Designing a nanobody against an ABM domain-containing protein

The target is an ABM domain-containing protein from Bacteroidota: MFVRLTFLTIQSKDAEKMKRIYIDKITPVVKAQKGNVGIRLLEPVKGENPEYVSLTEWQTAADAEAYEASGTYRQLVDSLKDMYTAKPVLKTYNVVESKVAITP

The starting nanobody, numbered sequentially along its chain: DVQLVESGGGLVQAGGSLGLSCAASGTIGSDYFVGWYRQAPGKQREMVATSTPSGDTFYADSAKGRFTISRDNAKNTVYLQMNSLKPEDTAVYYCNYFNPDRLDERGDYWGQGTQVTVSS

Structure prediction before any mutation:
């Protein structure tokens, strides 16, 4: 499991519009990319953290690299560019997995 | 107050082509996303192609290189040209118009769907 986090700092006046676009229009695009396992938008709690986080999960690092290489990621990030107060930051991770089964 | 009418669906042989259209009646405004989604039996609805208000286009990996979304704002119509069709493209295809500036009215409109069937 390979994870991409994009940190987004959004103007307060645009927050509801950004969330609507992300859930209704960005999410389906990303889910339609090969190897996408999941996508979530994280919003700050109580407004003390200025950042939203776009979290995408990928079957393999190669799938995530293809998503970026296709230009799809850049175009999606740029579709919100007028709403940012700072440039988005991308960080990538591997998931550290437990091998213990939880279900019977 | 906005009605969406899809047309152009039908039965086509594998390797063939089909053009879908979706005409909107009523006033939609100029700043809207348009898109085509599909749902095969037993599967979740998936995005096939979308276009942003600025004209950027996005495609599912399964459609890339074969399908083309376009729009005619003067006619309030969005199109999906589907080439090199495969049996896996068999689904009900839905058009969608979405105005992100209509937060209080849910500016999200869906067509009734049109069946596309691709035989081998």
């Amino acid at each position: 499991m390979f994870v991409r986090l994009t940190f987004l700092t959004i103007q307060s006046k645009d927050a509801e519009k950004m969330k609507r676009i992300y859930i209704d229009k960005i999410t389906p695009v990303v889910k339609a990319q090969k190897g996408n396992v999941g996508i979530r938008l994280l919003e700050p709690v109580k407004g003390e953290n200025p950042e939203y986080v776009s979290l995408t999960e990928w079957q393999t690092a190669a799938d995530a690299e293809a998503y970026e290489a296709s230009g799809t990621y850049r175009q999606l990030v740029d579709s919100l560019k007028d709403m940012y107060t700072a440039k988005p930051v991308l960080k990538t991770y591997n998931v550290v997995e437990s091998k213990v089964a939880i279900t019977p | 107050d906005v009605q969406l009418v899809e047309s152009g669906g039908g039965l086509v042989q594998a390797g063939g082509s089909l053009g879908l259209s979706c005409a909107a009646s009523g006033t939609i405004g100029s700043d809207y996303f348009v898109g085509w989604y599909r749902q095969a039996p037993g599967k979740q609805r998936e995005m096939v192609a979308t276009s942003t208000p600025s004209g950027d286009t996005f495609y599912a990996d399964s459609a890339k290189g074969r399908f083309t979304i376009s729009r005619d704002n003067a006619k309030n119509t969005v199109y999906l040209q589907m080439n090199s069709l495969k049996p896996e493209d068999t689904a009900v295809y839905y058009c969608n118009y979405f105005n992100p500036d209509r937060l209080d009215e849910r500016g999200d409109y869906w067509g009734q769907g049109t069946q596309v069937t691709v035989s081998s």

Every structure and every effect on binding described here comes from computational prediction, not measurement.

The first trial makes the mutation D101->E in the binder's CDR3, where D101 forms a salt bridge with target K17. Is predicted binding gained or reduced? Neither; it is about the same. E101 keeps the salt bridge and also rests against K17, so the site seems to accept either length of acidic side chain. The starting design stays in place.

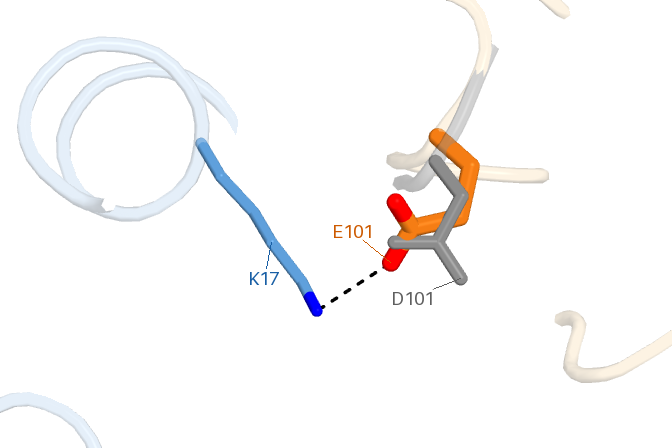
Binder D101->E beside target K17, with the old side chain in gray, the new one in orange and the target in blue. Each close-up shows one of several predicted models, with close polar atoms joined by dashes; the discussion ignores those that don't recur across predictions.

The next trial combines F58->M in CDR2 with F98->D in CDR3. Binder F58 lies against target V29, Q75 and L76, and F98 against target R20, I21, D24 and K25. Does this variant gain or lose predicted affinity? It loses a great deal and is dropped. The model cannot place it reliably, so its contacts are unknown. Removing both rings probably costs nonpolar contact, and D98 could bring a negative charge close to target D24.

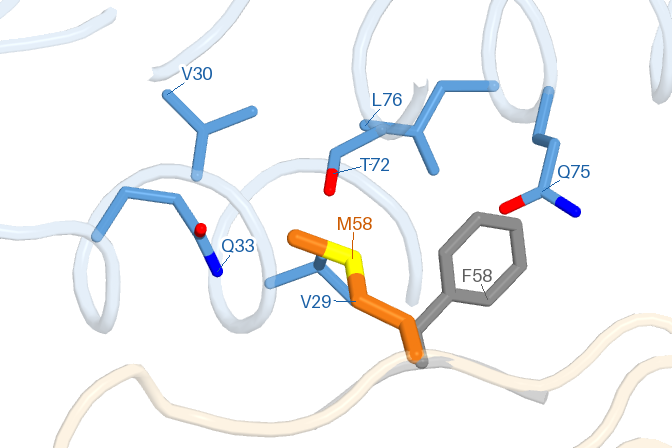
Binder F58->M, overlaid on the earlier design's pose, with target V29, V30, Q33, T72, Q75 and L76.

Now take F33->Y with F58->I. Binder F33, in CDR1, touches target I21 and K25, while F58 covers the patch around target V29 and L76. Is this pair expected to raise affinity? No, it lowers it sharply, and no dependable binding arrangement emerges. The added hydroxyl may fit poorly beside target I21, or isoleucine may fail to cover what the flat ring did. The trial cannot separate these explanations, and neither mutation is kept.

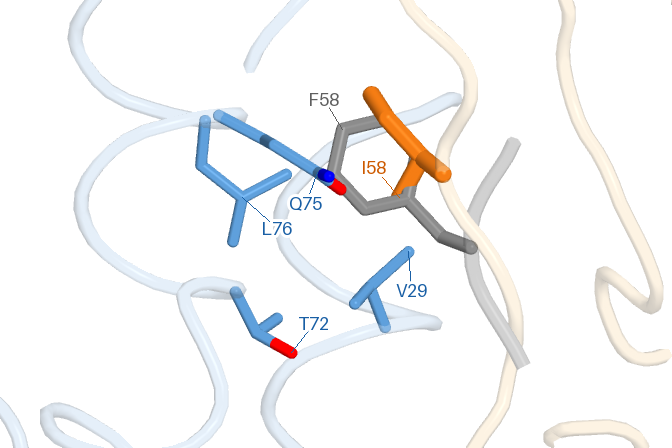
Binder F58->I with target V29, T72, Q75 and L76.

Two CDR3 mutations follow, F98->I and D108->E. Binder F98 sits on the target helix running through R20 to K25, and D108 is near the like-charged target D24. Do they make the modelled binder stick better? No, much worse, and both are discarded. The variant's position on the target is uncertain. Isoleucine is hydrophobic but may be too small to span this stretch of helix, while glutamate retains the charge that could repel D24.

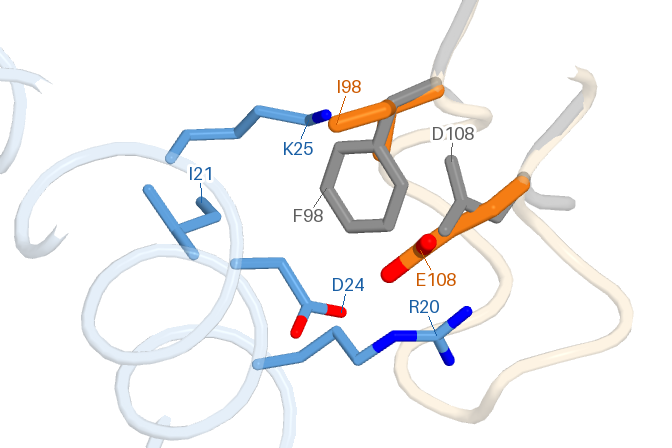
Binder F98->I and D108->E, overlaid on the earlier design's pose, with target R20, I21, D24 and K25.

Suppose F98->L and D101->S were present, replacing the ring beside target I21 and the acid paired with target K17. Would the nanobody be a poorer binder in the prediction? Yes, a far poorer one, with no trustworthy placement, so it is set aside. Leucine offers less surface than phenylalanine, and serine cannot form a salt bridge. Either could account for the loss.

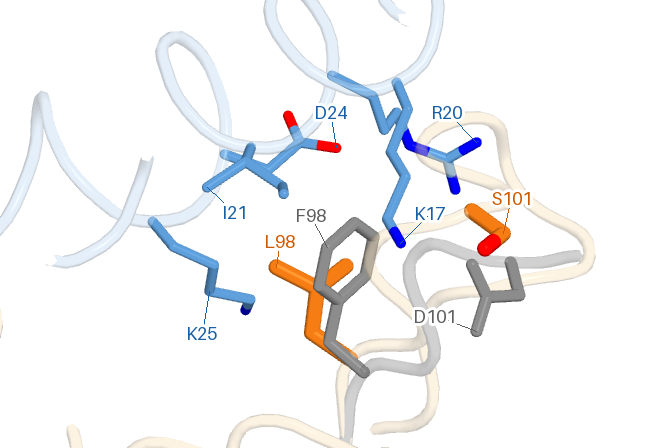
Binder F98->L and D101->S, overlaid on the earlier design's pose, with target K17, R20, I21, D24 and K25.

The next trial pairs F98->W with P100->Y. Binder F98 contacts target R20, I21, D24 and K25, and P100 rests on target K17 and I21. Do they leave computed affinity intact? No, it drops steeply, and the variant is not kept. The model settles on no clear complex. Two larger side chains may crowd the helix, and losing proline may loosen the shape of CDR3.

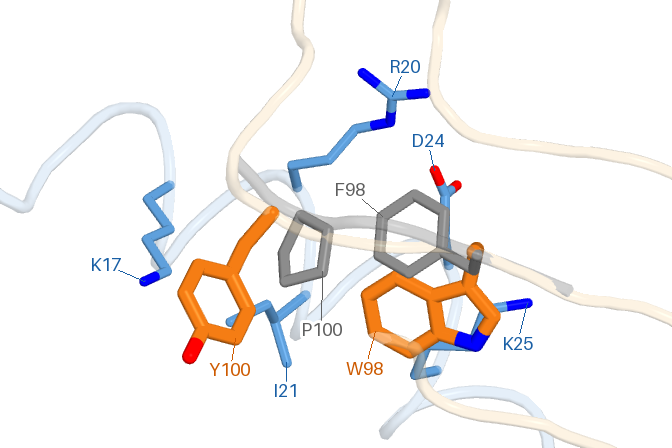
Binder F98->W and P100->Y, overlaid on the earlier design's pose, with target K17, R20, I21, D24 and K25.

Consider F98->R with D101->W, which again changes the binder's ring on the target helix and its salt bridge to target K17. Is predicted binding gained or reduced? Greatly reduced, and the docking is too uncertain to read. Arginine might pair with target D24, but it would also sit near the positive R20 and K25, and tryptophan has no charge to offer K17. The starting design is still the best design so far.

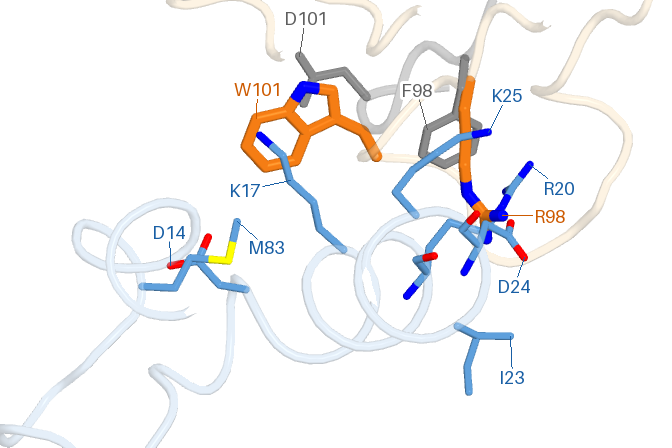
Binder F98->R and D101->W, overlaid on the earlier design's pose, with target D14, K17, R20, I23, D24, K25 and M83.

This trial makes Y59->L in CDR2, where the binder's backbone forms a hydrogen bond with target Q33. Does the variant gain or lose predicted affinity? It gains, and becomes the best design so far. L59 keeps the backbone bond, while binder D61 loses a hydrogen bond to the backbone of target K34. These contacts do not explain the improvement, which may come from how leucine settles within the nanobody.

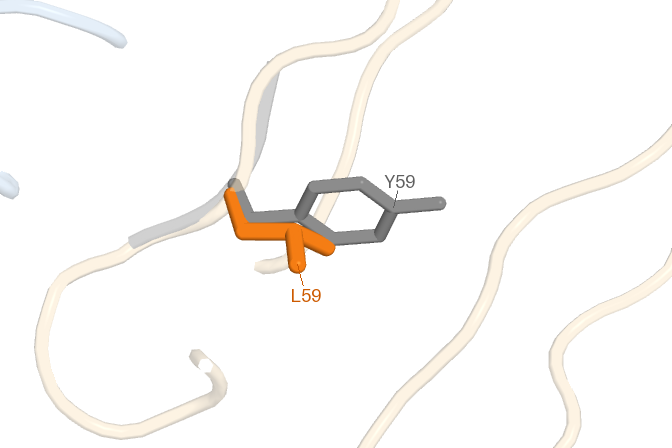
Binder Y59->L, with no target residue close enough to be drawn.

With L59 in place, the next mutations are D56->I in CDR2 and D108->N in CDR3. Binder D56 only grazes target Q75, and D108 lies close to target D24 while forming a salt bridge with target K25. Is this pair expected to raise affinity? Yes, it improves, and both are carried forward. I56 lies against Q75, N108 makes only faint contact with D24 and K25, and binder D61 regains its bond to target K34. Added nonpolar contact could help, as could relief of repulsion from D24, even at the cost of a salt bridge. Neither mutation can claim the gain alone.

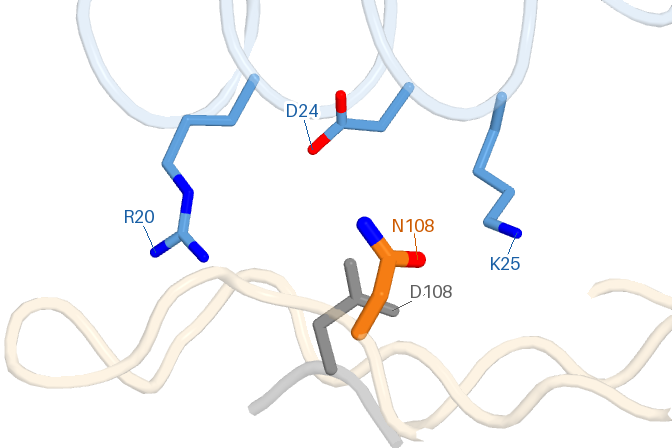
Binder D108->N with target R20, D24 and K25.

Next come I56->V and N99->D. Binder I56 rests on target Q75, and N99, in CDR3, just brushes target R20. Do they make the modelled binder stick better? Yes, and this is now the best design so far. V56 still lies against Q75, D99 remains at the fringe of R20, and D61 again loses its bond to target K34. The contacts show no clear cause. Valine may be large enough for its site, and the new negative charge may suit the positive R20 without forming a salt bridge.

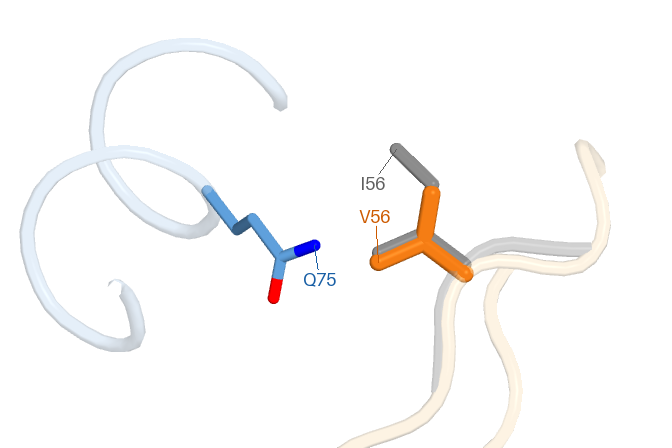
Binder I56->V with target Q75.

Suppose V56->Q and D101->Q were added, changing the binder residue that leans on target Q75 and the one paired with target K17. Would the nanobody be a poorer binder in the prediction? Yes, much poorer, so neither stays. Q56 only skims target Q75 and S79, and Q101 hardly reaches K17, although the bond from D61 to target K34 returns. Glutamine resembles the tolerated glutamate at 101 but lacks its charge, which suggests that charge matters there. The lost packing at 56 may also contribute.

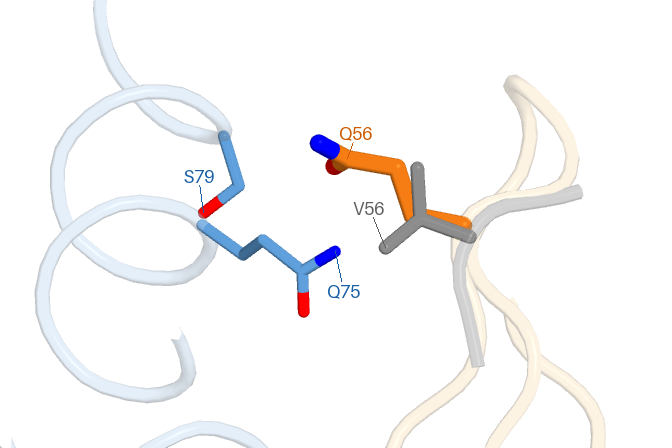
Binder V56->Q with target Q75 and S79.

The next trial combines F58->L with R102->T in CDR3. Binder F58 now covers target V29, T72, Q75 and L76, and the backbone of R102 forms a hydrogen bond with target R20. Do they leave computed affinity intact? No, it drops, and the pair is rejected. L58 keeps V29 and Q75 but lets go of T72 and L76. T102 preserves the backbone bond, and binder D61 and D104 gain hydrogen bonds to target K34 and R20, respectively. The reduced coverage at 58 is the likelier cause, though it is not isolated.

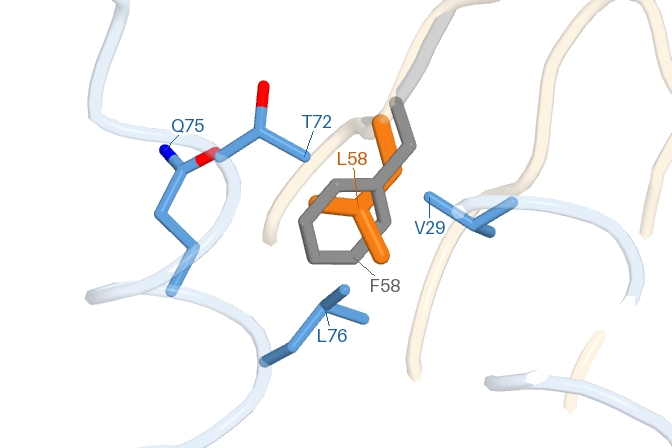
Binder F58->L with target V29, T72, Q75 and L76.

Now R102->Q is tried alone, at the binder position whose backbone bonds to target R20. Is predicted binding gained or reduced? Neither; it is roughly unchanged, and R102 is retained. Q102 has only slight contact with R20, and binder M47 loses touch with target A32, but the backbone of binder D104 picks up a bond to R20. That exchange may compensate, and the arginine side chain appears dispensable.

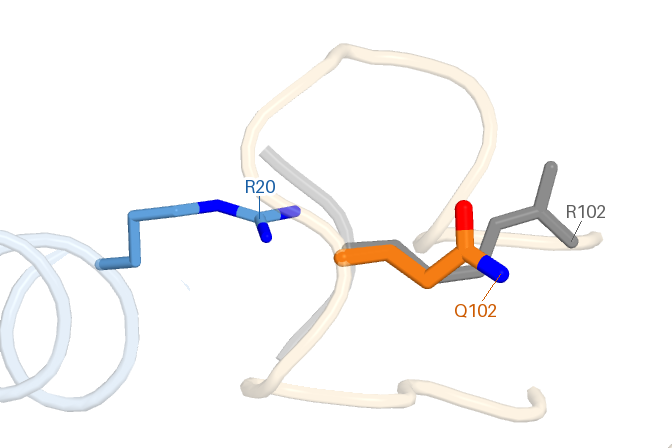
Binder R102->Q with target R20.

The mutation D101->R reverses the charge of the binder residue that forms a salt bridge with target K17. Does this variant gain or lose predicted affinity? It loses heavily and is dropped. The salt bridge is gone, and R101 scarcely meets K17. Since this is a single mutation, the loss traces to position 101, most likely because attraction to the lysine has turned into repulsion.

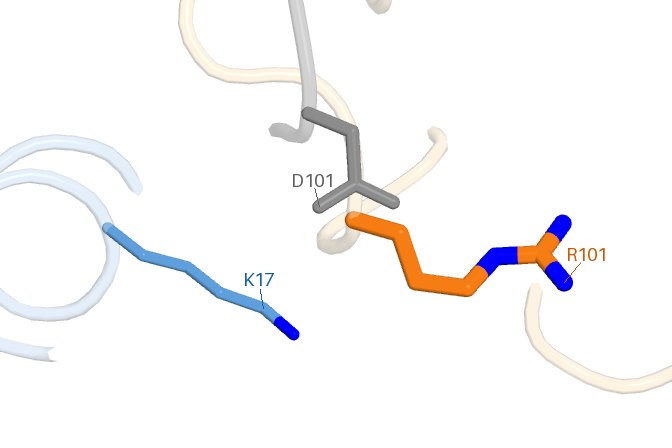
Binder D101->R with target K17.

Take L59->I with D104->G. Binder L59 has a backbone hydrogen bond to target Q33, while D104, in CDR3, has no steady contact with the target. Is this pair expected to raise affinity? No, it falls sharply, and neither is kept. I59 loses the bond and only grazes Q33, G104 still makes no steady contact, and D61 recovers its bond to target K34. Isoleucine branches next to the backbone and might shift it in a way that tyrosine and leucine do not. Glycine could also make CDR3 too flexible.

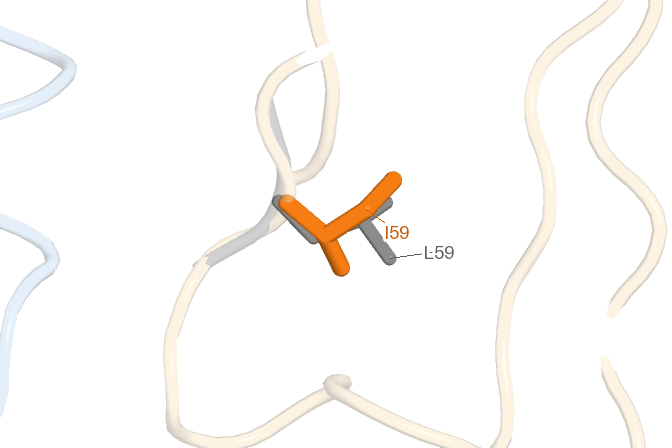
Binder L59->I, with no target residue close enough to be drawn.

This trial joins N96->Q with F98->W in CDR3. Binder N96 forms a hydrogen bond with target K25, and F98 lies on target R20, I21, D24 and K25. Do they make the modelled binder stick better? No, far worse, and both are discarded. The model finds no reliable fit. Both mutations keep the general chemistry but add bulk, so there may be too little room around K25.

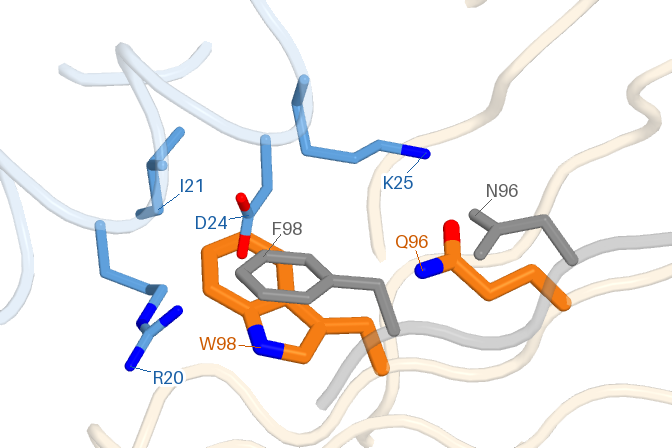
Binder N96->Q and F98->W with target R20, I21, D24 and K25.

The best design overall carries D56->V, Y59->L, N99->D and D108->N. It is predicted to bind far better than the starting nanobody, and its modelled interface is a confident one.

Its sequence is: DVQLVESGGGLVQAGGSLGLSCAASGTIGSDYFVGWYRQAPGKQREMVATSTPSGVTFLADSAKGRFTISRDNAKNTVYLQMNSLKPEDTAVYYCNYFDPDRLDERGNYWGQGTQVTVSS

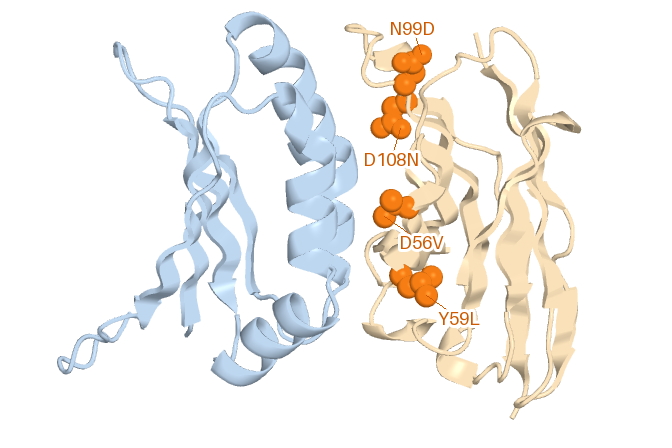
The whole final complex, with the target in pale blue, the binder in pale orange and the side chains that differ from the start as orange spheres.

The predictions favor a binder that covers the target's helical surface with aromatic and other nonpolar side chains. Binder F98, F33 and P100 gather around target I21, Y37 and M47 meet target P28, and F58 spans target V29, T72, Q75 and L76. Phenylalanine is the safest choice at 58 and 98, since every variant replacing either fares worse, though always alongside a second mutation.

Around that core, the predictions favor an acid, D or E, at binder position 101 to pair with target K17. Binder N96 and Y37 supply hydrogen bonds to target K25, while the backbones of L59 and D61 hold target Q33 and A32. Leucine is preferred to tyrosine at 59. A compact nonpolar residue at 56 beside target Q75, an acid at 99 near target R20 and a neutral residue at 108 near target D24 each belong to an improving pair. Position 102 tolerates glutamine, and the bond from binder D61 to target K34 comes and goes without tracking the outcome.

The clearest thing to avoid is a positive charge at 101. The paired mutations also caution against removing the charge there, shrinking or enlarging the ring at 98, giving up the ring at 58, and combining isoleucine at 59 with glycine at 104.